Biochemist: A phenylalanine sits on a strand of the bacterial glycine cleavage system H protein, in a site that mixes hydrophobic and acidic side chains. That site is our target, and the binder is a helical miniprotein of 81 residues.

Target sequence: MNFPENLLYASSHEWAQVSGTEATVGITEYAQSELGDIIFVELPSAGKKVEAGKPFGSIEAVKTVSDLYAPFSGEITAVNEKLKDEPELINKDCYGGGWIVKIKISDMSAKDKLLPAKVYRESIAH

Starting binder: SKSPYEIVRNILTRLVDKLVREKPEAADEFRAILRELKAEIERMERAGASEAEVMAAGRRAFRRLVRVIKRVEAERAARAQ

Here is the predicted structure of the unmutated complex.
């Protein structure tokens, strides 16, 4: 199972790739495997404000429905529109083409609550 | 840019194709659910149903598929004892 070292991880299984004040957000390989086949996603529009630790959207999959939690407070600047038509991109390429939203970060202190890859990997290994 | 009718139809078709391969003992039931969805979507398309109505129909068909999946998994688990 892959845990890219350049990403930060939430305990709710979102990953964040931080570049300056922008975060690209998706769900981990572990999360998509636990959900099974993803069929529908419900995502906000660009321009919507989000709050770290609060839901910003949801995923409906074979095994369960799960909320998506924002790893950072800020503003949605982009939504992966391909997921409306091909939600299985998240299953196929969760760290690449399966990205979900981009956030312009308003409070970088939330970074301290996110996990590096090693800590995240250990948290799901029990 | 595909219509919501095409999007829902295509998503559930791809899912059912996969389910038939993975759980062939329920293939007829998966196919029946898909046929009913397609007929419903066709009627909705002719009636000019909203995107929200089409998505709701897709979600109902999906929930029916999940019930069948869970039953098949329970039956397989029982046989493995």
């Amino acid at each position: 199972m892959n845990f890219p070292e350049n990403l930060l991880y939430a305990s709710s299984h979102e990953w964040a790739q931080v570049s300056g004040t922008e975060a690209t957000v998706g769900i981990t390989e572990y999360a998509q495997s636990e959900l099974g086949d993803i069929i529908f996603v419900e995502l906000p529009s660009a321009g919507k404000k989000v709050e770290a630790g609060k839901p910003f959207g949801s995923i409906e999959a074979v095994k369960t429905v799960s909320d998506l939690y924002a790893p950072f407070s800020g503003e949605i600047t982009a939504v992966n529109e391909k997921l409306k038509d091909e939600p299985e991109l998240i299953n196929k390429d969760c760290y690449g083409g399966g990205w979900i939203v981009k956030i312009k970060i308003s409070d970088m202190s939330a970074k301290d609550k996110l996990l590096p890859a090693k800590v995240y990997r250990e948290s799901i290994a029990h | 840019s595909k219509s919501p009718y095409e999007i829902v139809r295509n998503i559930l078709t791809r899912l059912v194709d996969k389910l038939v391969r993975e759980k062939p003992e329920a293939a007829d039931e998966f196919r029946a659910i898909l046929r009913e969805l397609k007929a419903e979507i066709e009627r909705m398309e002719r009636a000019g149903a909203s995107e929200a109505e089409v998505m709701a129909a897709g979600r109902r068909a999906f929930r029916r598929l999940v019930r069948v999946i869970k039953r098949v998994e329970a039956e397989r688990a029982a046989r493995a004892q």

How do they meet?

Structural biologist: All the structures and binding changes here are computed predictions, with no measurement behind them. The binder's helix 3 lies over that phenylalanine, F40, and reaches the target's E60 and V62. Helix 1 runs across target residues D37, I39 and the stretch from K84 to E88. Each variant is compared with the baseline, the best design so far.

Biochemist: What happens with R59→K and F62→L, both in helix 3?

Structural biologist: Predicted binding is improved. Position 59 stays against the target's F40 and E60, but its salt bridge moves from E60 to E42. The smaller L62 keeps target contacts with I39, F40 and E60 while giving up A61 and V62. The binder's I11 and L12 now reach F40, although L15 and K18 lose their packing against the target's D37. The helices may settle better around F40, but neither change can be credited alone. Both enter the baseline.

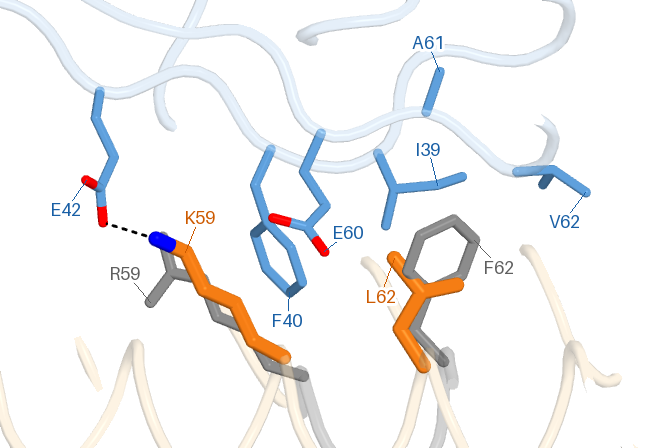
R59→K and F62→L, with old side chains gray, new ones orange, and target residues including I39, F40, E42 and E60 blue. In every panel, a dashed line is a polar contact in that particular model; the text counts only contacts that most of the models share.

Biochemist: And K2→I with V8→P?

Structural biologist: That pair is predicted to diminish binding sharply, leaving no reliable bound arrangement. Isoleucine cannot keep the salt bridge from the binder's N-terminal loop to the target's D85. V8 only grazes the target's F40, but proline there could distort helix 1.

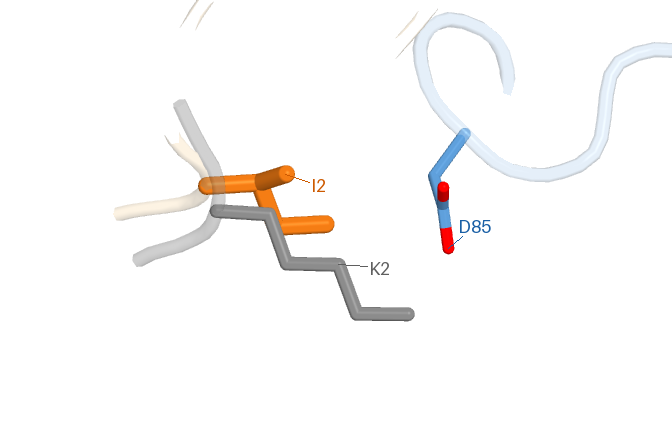
K2→I beside the target's D85.

Biochemist: What about I69→V in helix 3?

Structural biologist: Predicted binding is reduced. I69 just reaches the target's V62, while valine, one carbon smaller, makes no lasting contact. The binder's I7 gains packing against the target's D85, apparently too little to compensate.

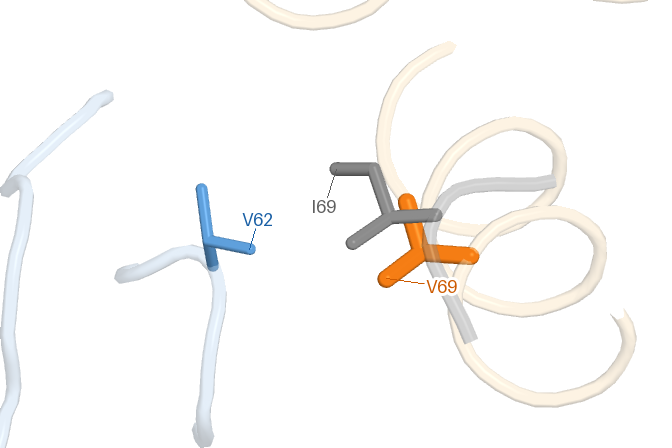
I69→V near the target's V62.

Biochemist: How does K18→E in helix 1 fare?

Structural biologist: It greatly reduces predicted binding. K18 forms a salt bridge with the target's loop residue D37. The variant cannot be placed with confidence, but replacing attraction with repulsion is a likely cause.

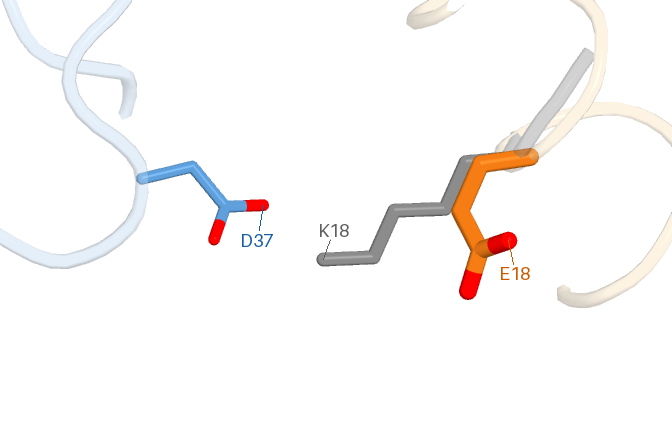
K18→E overlaid on the baseline pose, with the target's D37.

Biochemist: Suppose we combine L12→K and E51→I?

Structural biologist: Predicted binding is strongly reduced, and the docking becomes uncertain. L12 rests on the target's F40, where lysine would bring a charge into a hydrophobic contact. E51 only brushes the target's K84, though isoleucine would remove any attraction between them. Either change could be responsible.

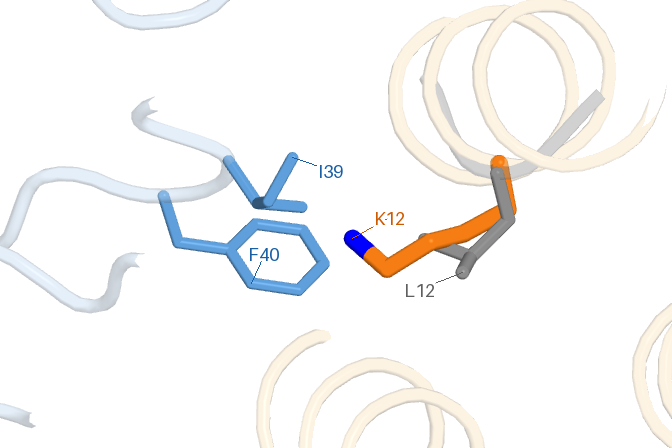
L12→K placed on the baseline pose, beside target residues I39 and F40.

Biochemist: What does I11→M do together with K18→E?

Structural biologist: They are predicted to diminish binding greatly, with no dependable pose. I11 nestles among the target's I39, F40 and P87, and methionine might fit differently. But K18→E, which removes the bridge to the target's D37, causes a large loss by itself, so this says little about methionine.

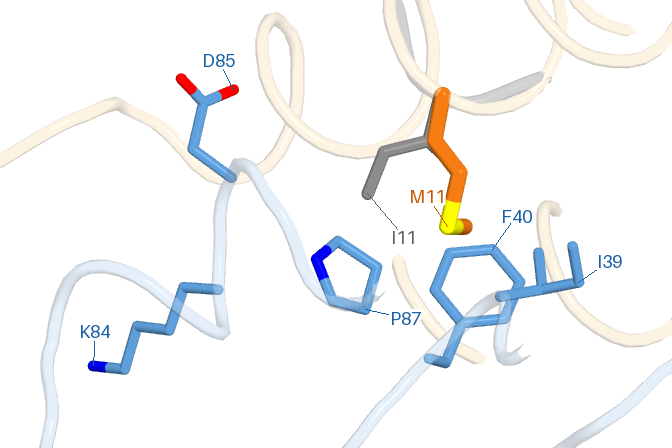
I11→M overlaid on the baseline pose, among target residues including I39, F40 and P87.

Biochemist: And K2→I paired with R14→K?

Structural biologist: Predicted binding is much reduced, and no clear complex emerges. R14 in helix 1 hydrogen-bonds to the backbone of the target's D85 and forms a salt bridge with E88. Lysine keeps the charge but lacks arginine's broad, forked tip, so it may not manage both. K2's bridge to D85 goes too, which prevents assigning the loss.

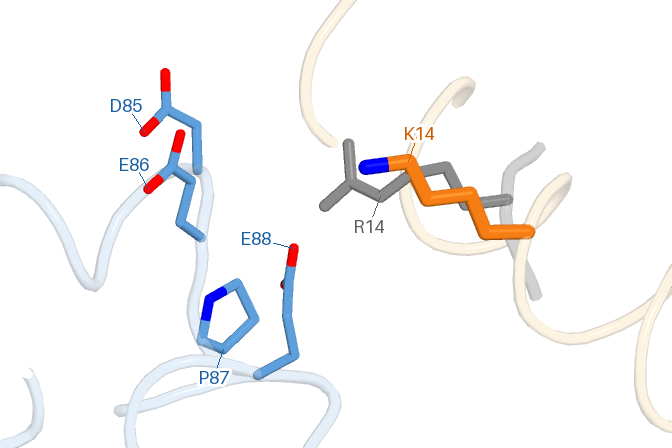
R14→K with target residues D85, E86, P87 and E88.

Biochemist: What about K2→H alone?

Structural biologist: It is predicted to diminish binding. Lysine lies against the target's D85 and pairs with its charge, whereas histidine holds no steady contact, probably because it is shorter and mostly neutral.

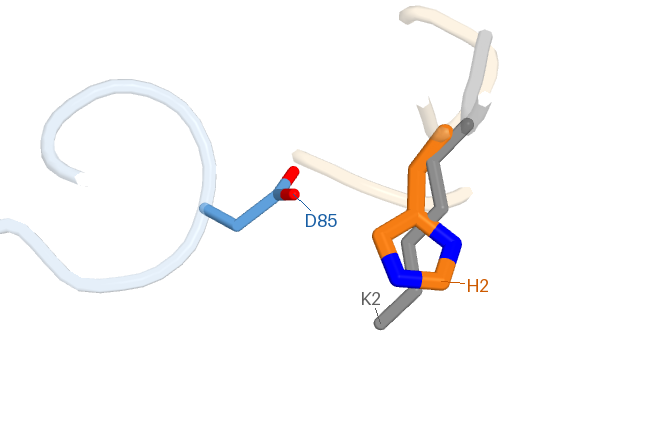
K2→H next to the target's D85.

Biochemist: How do L15→M and K59→E turn out?

Structural biologist: Predicted binding is sharply reduced, without a trustworthy pose. L15 touches the target's I39, and methionine at least remains hydrophobic. Glutamate at 59 would face the target's E42 and E60, so repulsion is my main suspicion, though the pairing leaves that unproven.

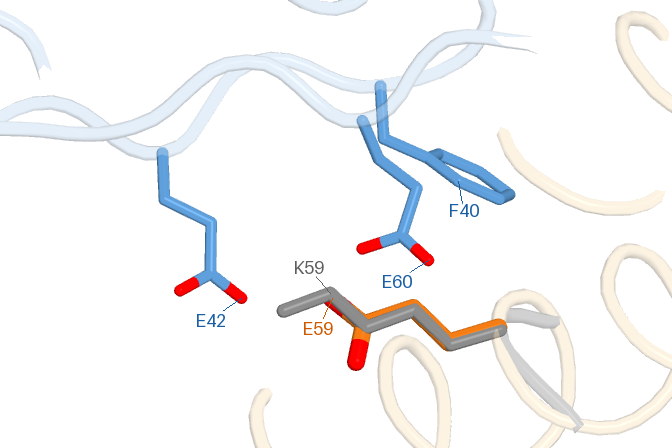
K59→E set on the baseline pose, with target residues F40, E42 and E60.

Biochemist: What follows from L12→Y with G58→L?

Structural biologist: A large reduction in predicted binding, with the binder's placement unresolved. L12 lies against the target's F40 from helix 1, and G58 skims it from helix 3. Enlarging both may crowd the space that the ring occupies.

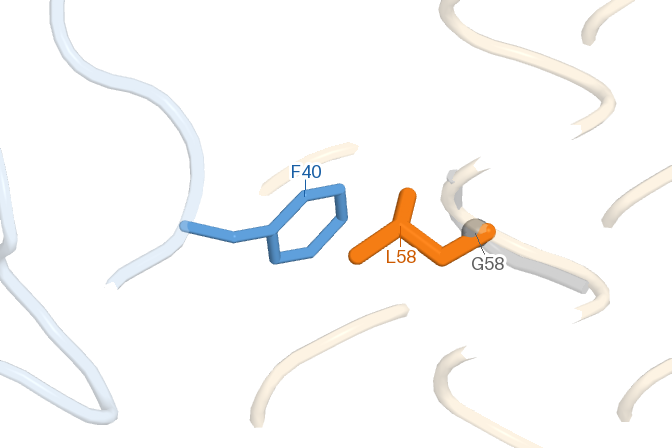
G58→L superimposed on the baseline pose, beside the target's F40.

Biochemist: And G58→V with K59→S?

Structural biologist: These also greatly diminish predicted binding, and give no convincing complex. Valine adds branched bulk near the target's F40, while serine is too short to reproduce K59's packing and has no charge for the target's E42. Their effects cannot be separated.

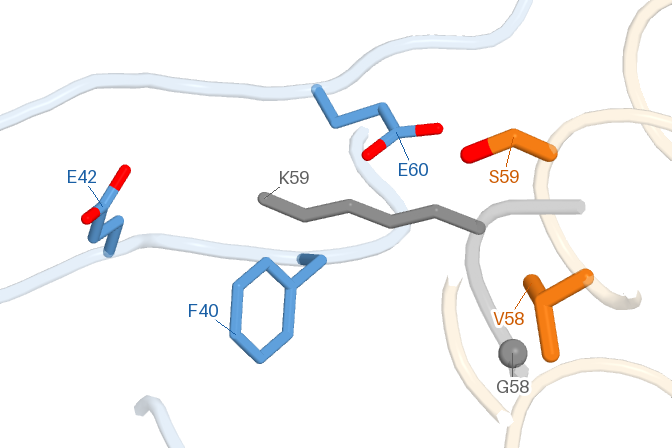
G58→V and K59→S near target residues F40, E42 and E60.

Biochemist: What about I7→W and K59→Y?

Structural biologist: Predicted binding is heavily reduced, and the new contacts are uncertain. I7 sits lightly against the target's K84 and D85, where tryptophan may be too large. Tyrosine could in principle lie on the target's F40, but it cannot supply the salt bridge to E42.

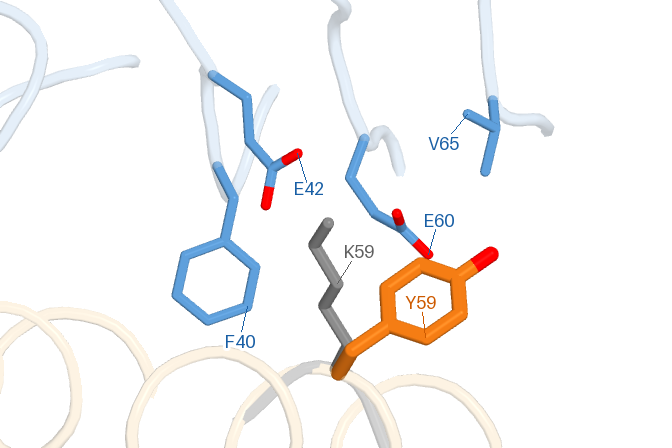
K59→Y laid onto the baseline pose, with target residues F40, E42, E60 and V65.

Biochemist: How about V8→F and V66→I?

Structural biologist: Together they are predicted to diminish binding severely, leaving no settled pose. V8 is at the edge of the target's F40, and V66 rests on the target's V62. Both replacements remain hydrophobic, so added bulk at one or both is a plausible problem.

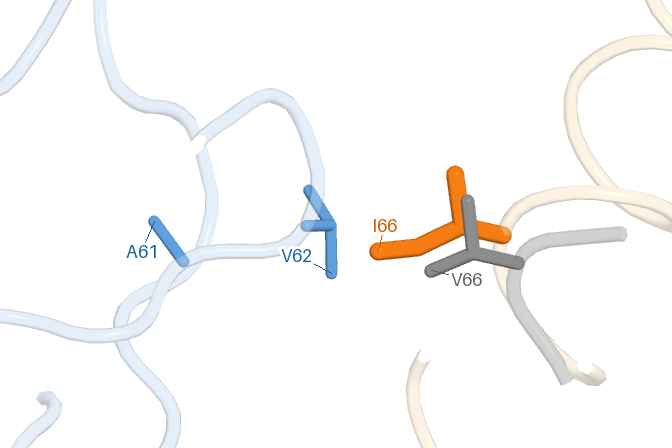
V66→I beside target residues A61 and V62.

Biochemist: What do D17→A and M55→R do?

Structural biologist: They are predicted to boost binding. M55 in helix 3 leans on the target's F40; arginine instead hydrogen-bonds to the target's V41 backbone and forms a salt bridge with E42. Position 17 has no stable target contact before or after. Elsewhere, the binder's I7 and K18 gain packing against the target's D85 and D37, respectively. R55 offers the more obvious explanation, although alanine could help by favoring helix 1. Both changes join the baseline.

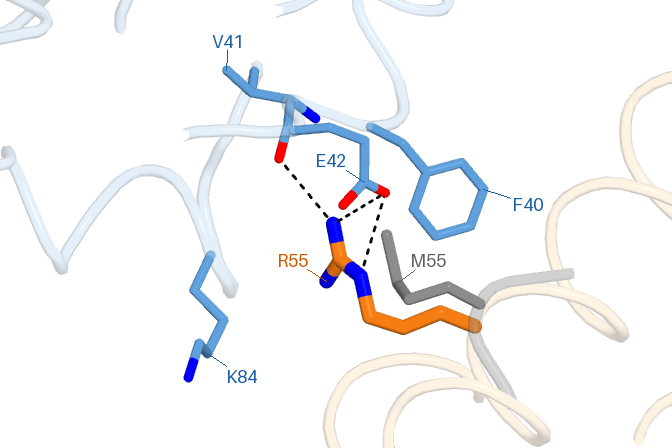
M55→R with target residues F40, V41, E42 and K84.

Biochemist: From there, what does K2→D do?

Structural biologist: Predicted binding is reduced. The salt bridge with the target's D85 gives way to two negative charges close together. Alongside the histidine result, that suggests this loop position benefits from a positive charge.

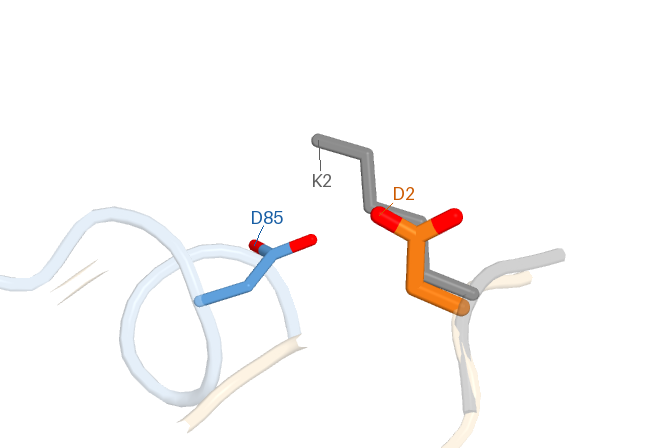
K2→D near the target's D85.

Biochemist: And K59→R, restoring the starting residue?

Structural biologist: The reversal diminishes predicted binding. Arginine still touches the target's F40 and E60 and bridges to E42, but loses lysine's packing against E42. With the binder's R55 also engaging that glutamate, the slimmer lysine may fit better.

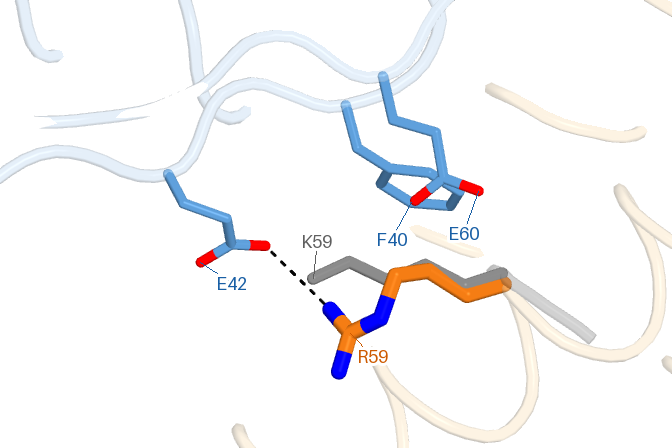
K59→R among target residues F40, E42 and E60.

Biochemist: What happens with K18→R and L62→M?

Structural biologist: Predicted binding is greatly reduced, with no credible pose. In the baseline, K18 pairs with the target's D37, and L62 sits against the target's I39 and F40. The replacements preserve charge and hydrophobicity, so the contacts do not readily explain so large a loss.

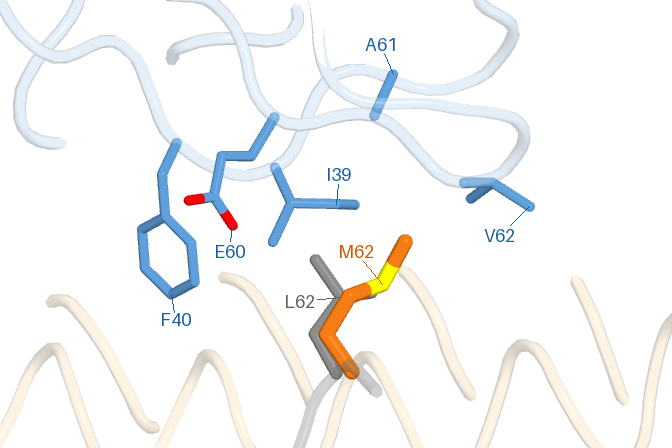
L62→M with target residues including I39, F40 and E60.

Biochemist: How does R55→K compare?

Structural biologist: It is predicted to diminish binding. Lysine retains the salt bridge to the target's E42 and touches F40, but loses the hydrogen bond to V41's backbone. This single change suggests that arginine contributes more than charge, probably through that bond to the strand.

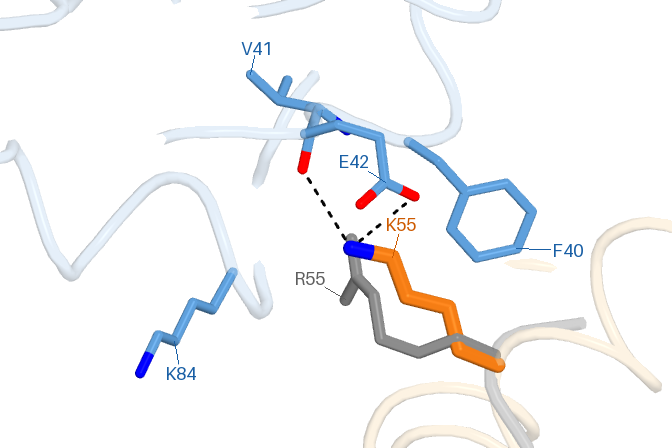
R55→K alongside target residues F40, V41, E42 and K84.

Biochemist: And L15→F in helix 1?

Structural biologist: Predicted binding is improved. Leucine touches only the target's I39, whereas phenylalanine also reaches its loop residues D37 and V62. The broader ring appears to cover surface that leucine leaves open, and it is carried forward.

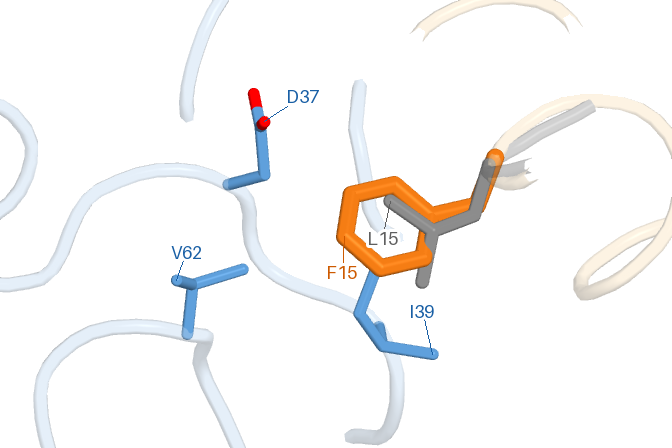
L15→F beside target residues D37, I39 and V62.

Biochemist: Which design comes out best overall?

Structural biologist: The one carrying L15→F, D17→A, M55→R, R59→K and F62→L. Its predicted binding is greatly improved over the start, and its interface is modelled with confidence.

Its sequence is: SKSPYEIVRNILTRFVAKLVREKPEAADEFRAILRELKAEIERMERAGASEAEVRAAGKRALRRLVRVIKRVEAERAARAQ

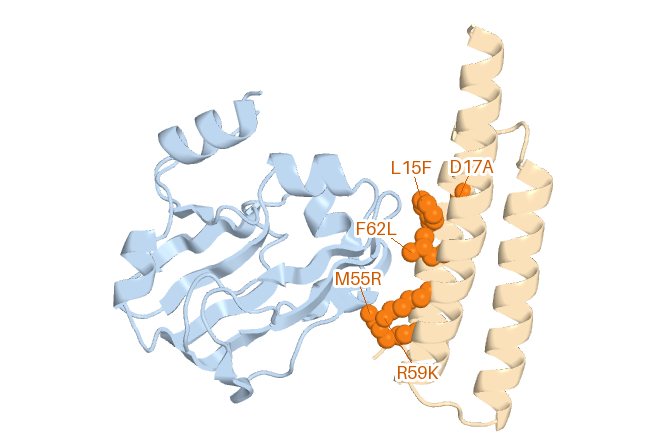
The whole final complex, with the target pale blue, the binder pale orange and side chains that differ from the start as orange spheres.

Biochemist: So what does this target want from a binder?

Structural biologist: The predictions favor a closely fitted hydrophobic center bordered by positive charges. In the center, the binder's V8 and L12 meet the target's F40, while F15 and L62 cover the target's I39, and F15 and V66 meet its V62. The binder's I7 and I11 lie against the target's D85, with I11 also reaching P87. At binder position 69, isoleucine is preferred to valine.

Around that center, the binder's K2, R14, K18 and R63 pair with the target's D85, E88, D37 and E60, respectively, and R55 and K59 share its E42. The kind of positive side chain matters: arginine is favored at 55, where it also reaches the target's backbone, and lysine at 59.

The predictions argue against acidic residues at binder positions 2 and 18, and against assuming that similar side chains are interchangeable. More tentatively, because those changes come in pairs, they discourage proline in helix 1, losing the positive charge at 59, and putting extra bulk at 8, 12 or 58, or a charge at 12, beside the target's F40. The place where they do favor a larger hydrophobic side chain is binder position 15, with a ring spanning the target's D37, I39 and V62.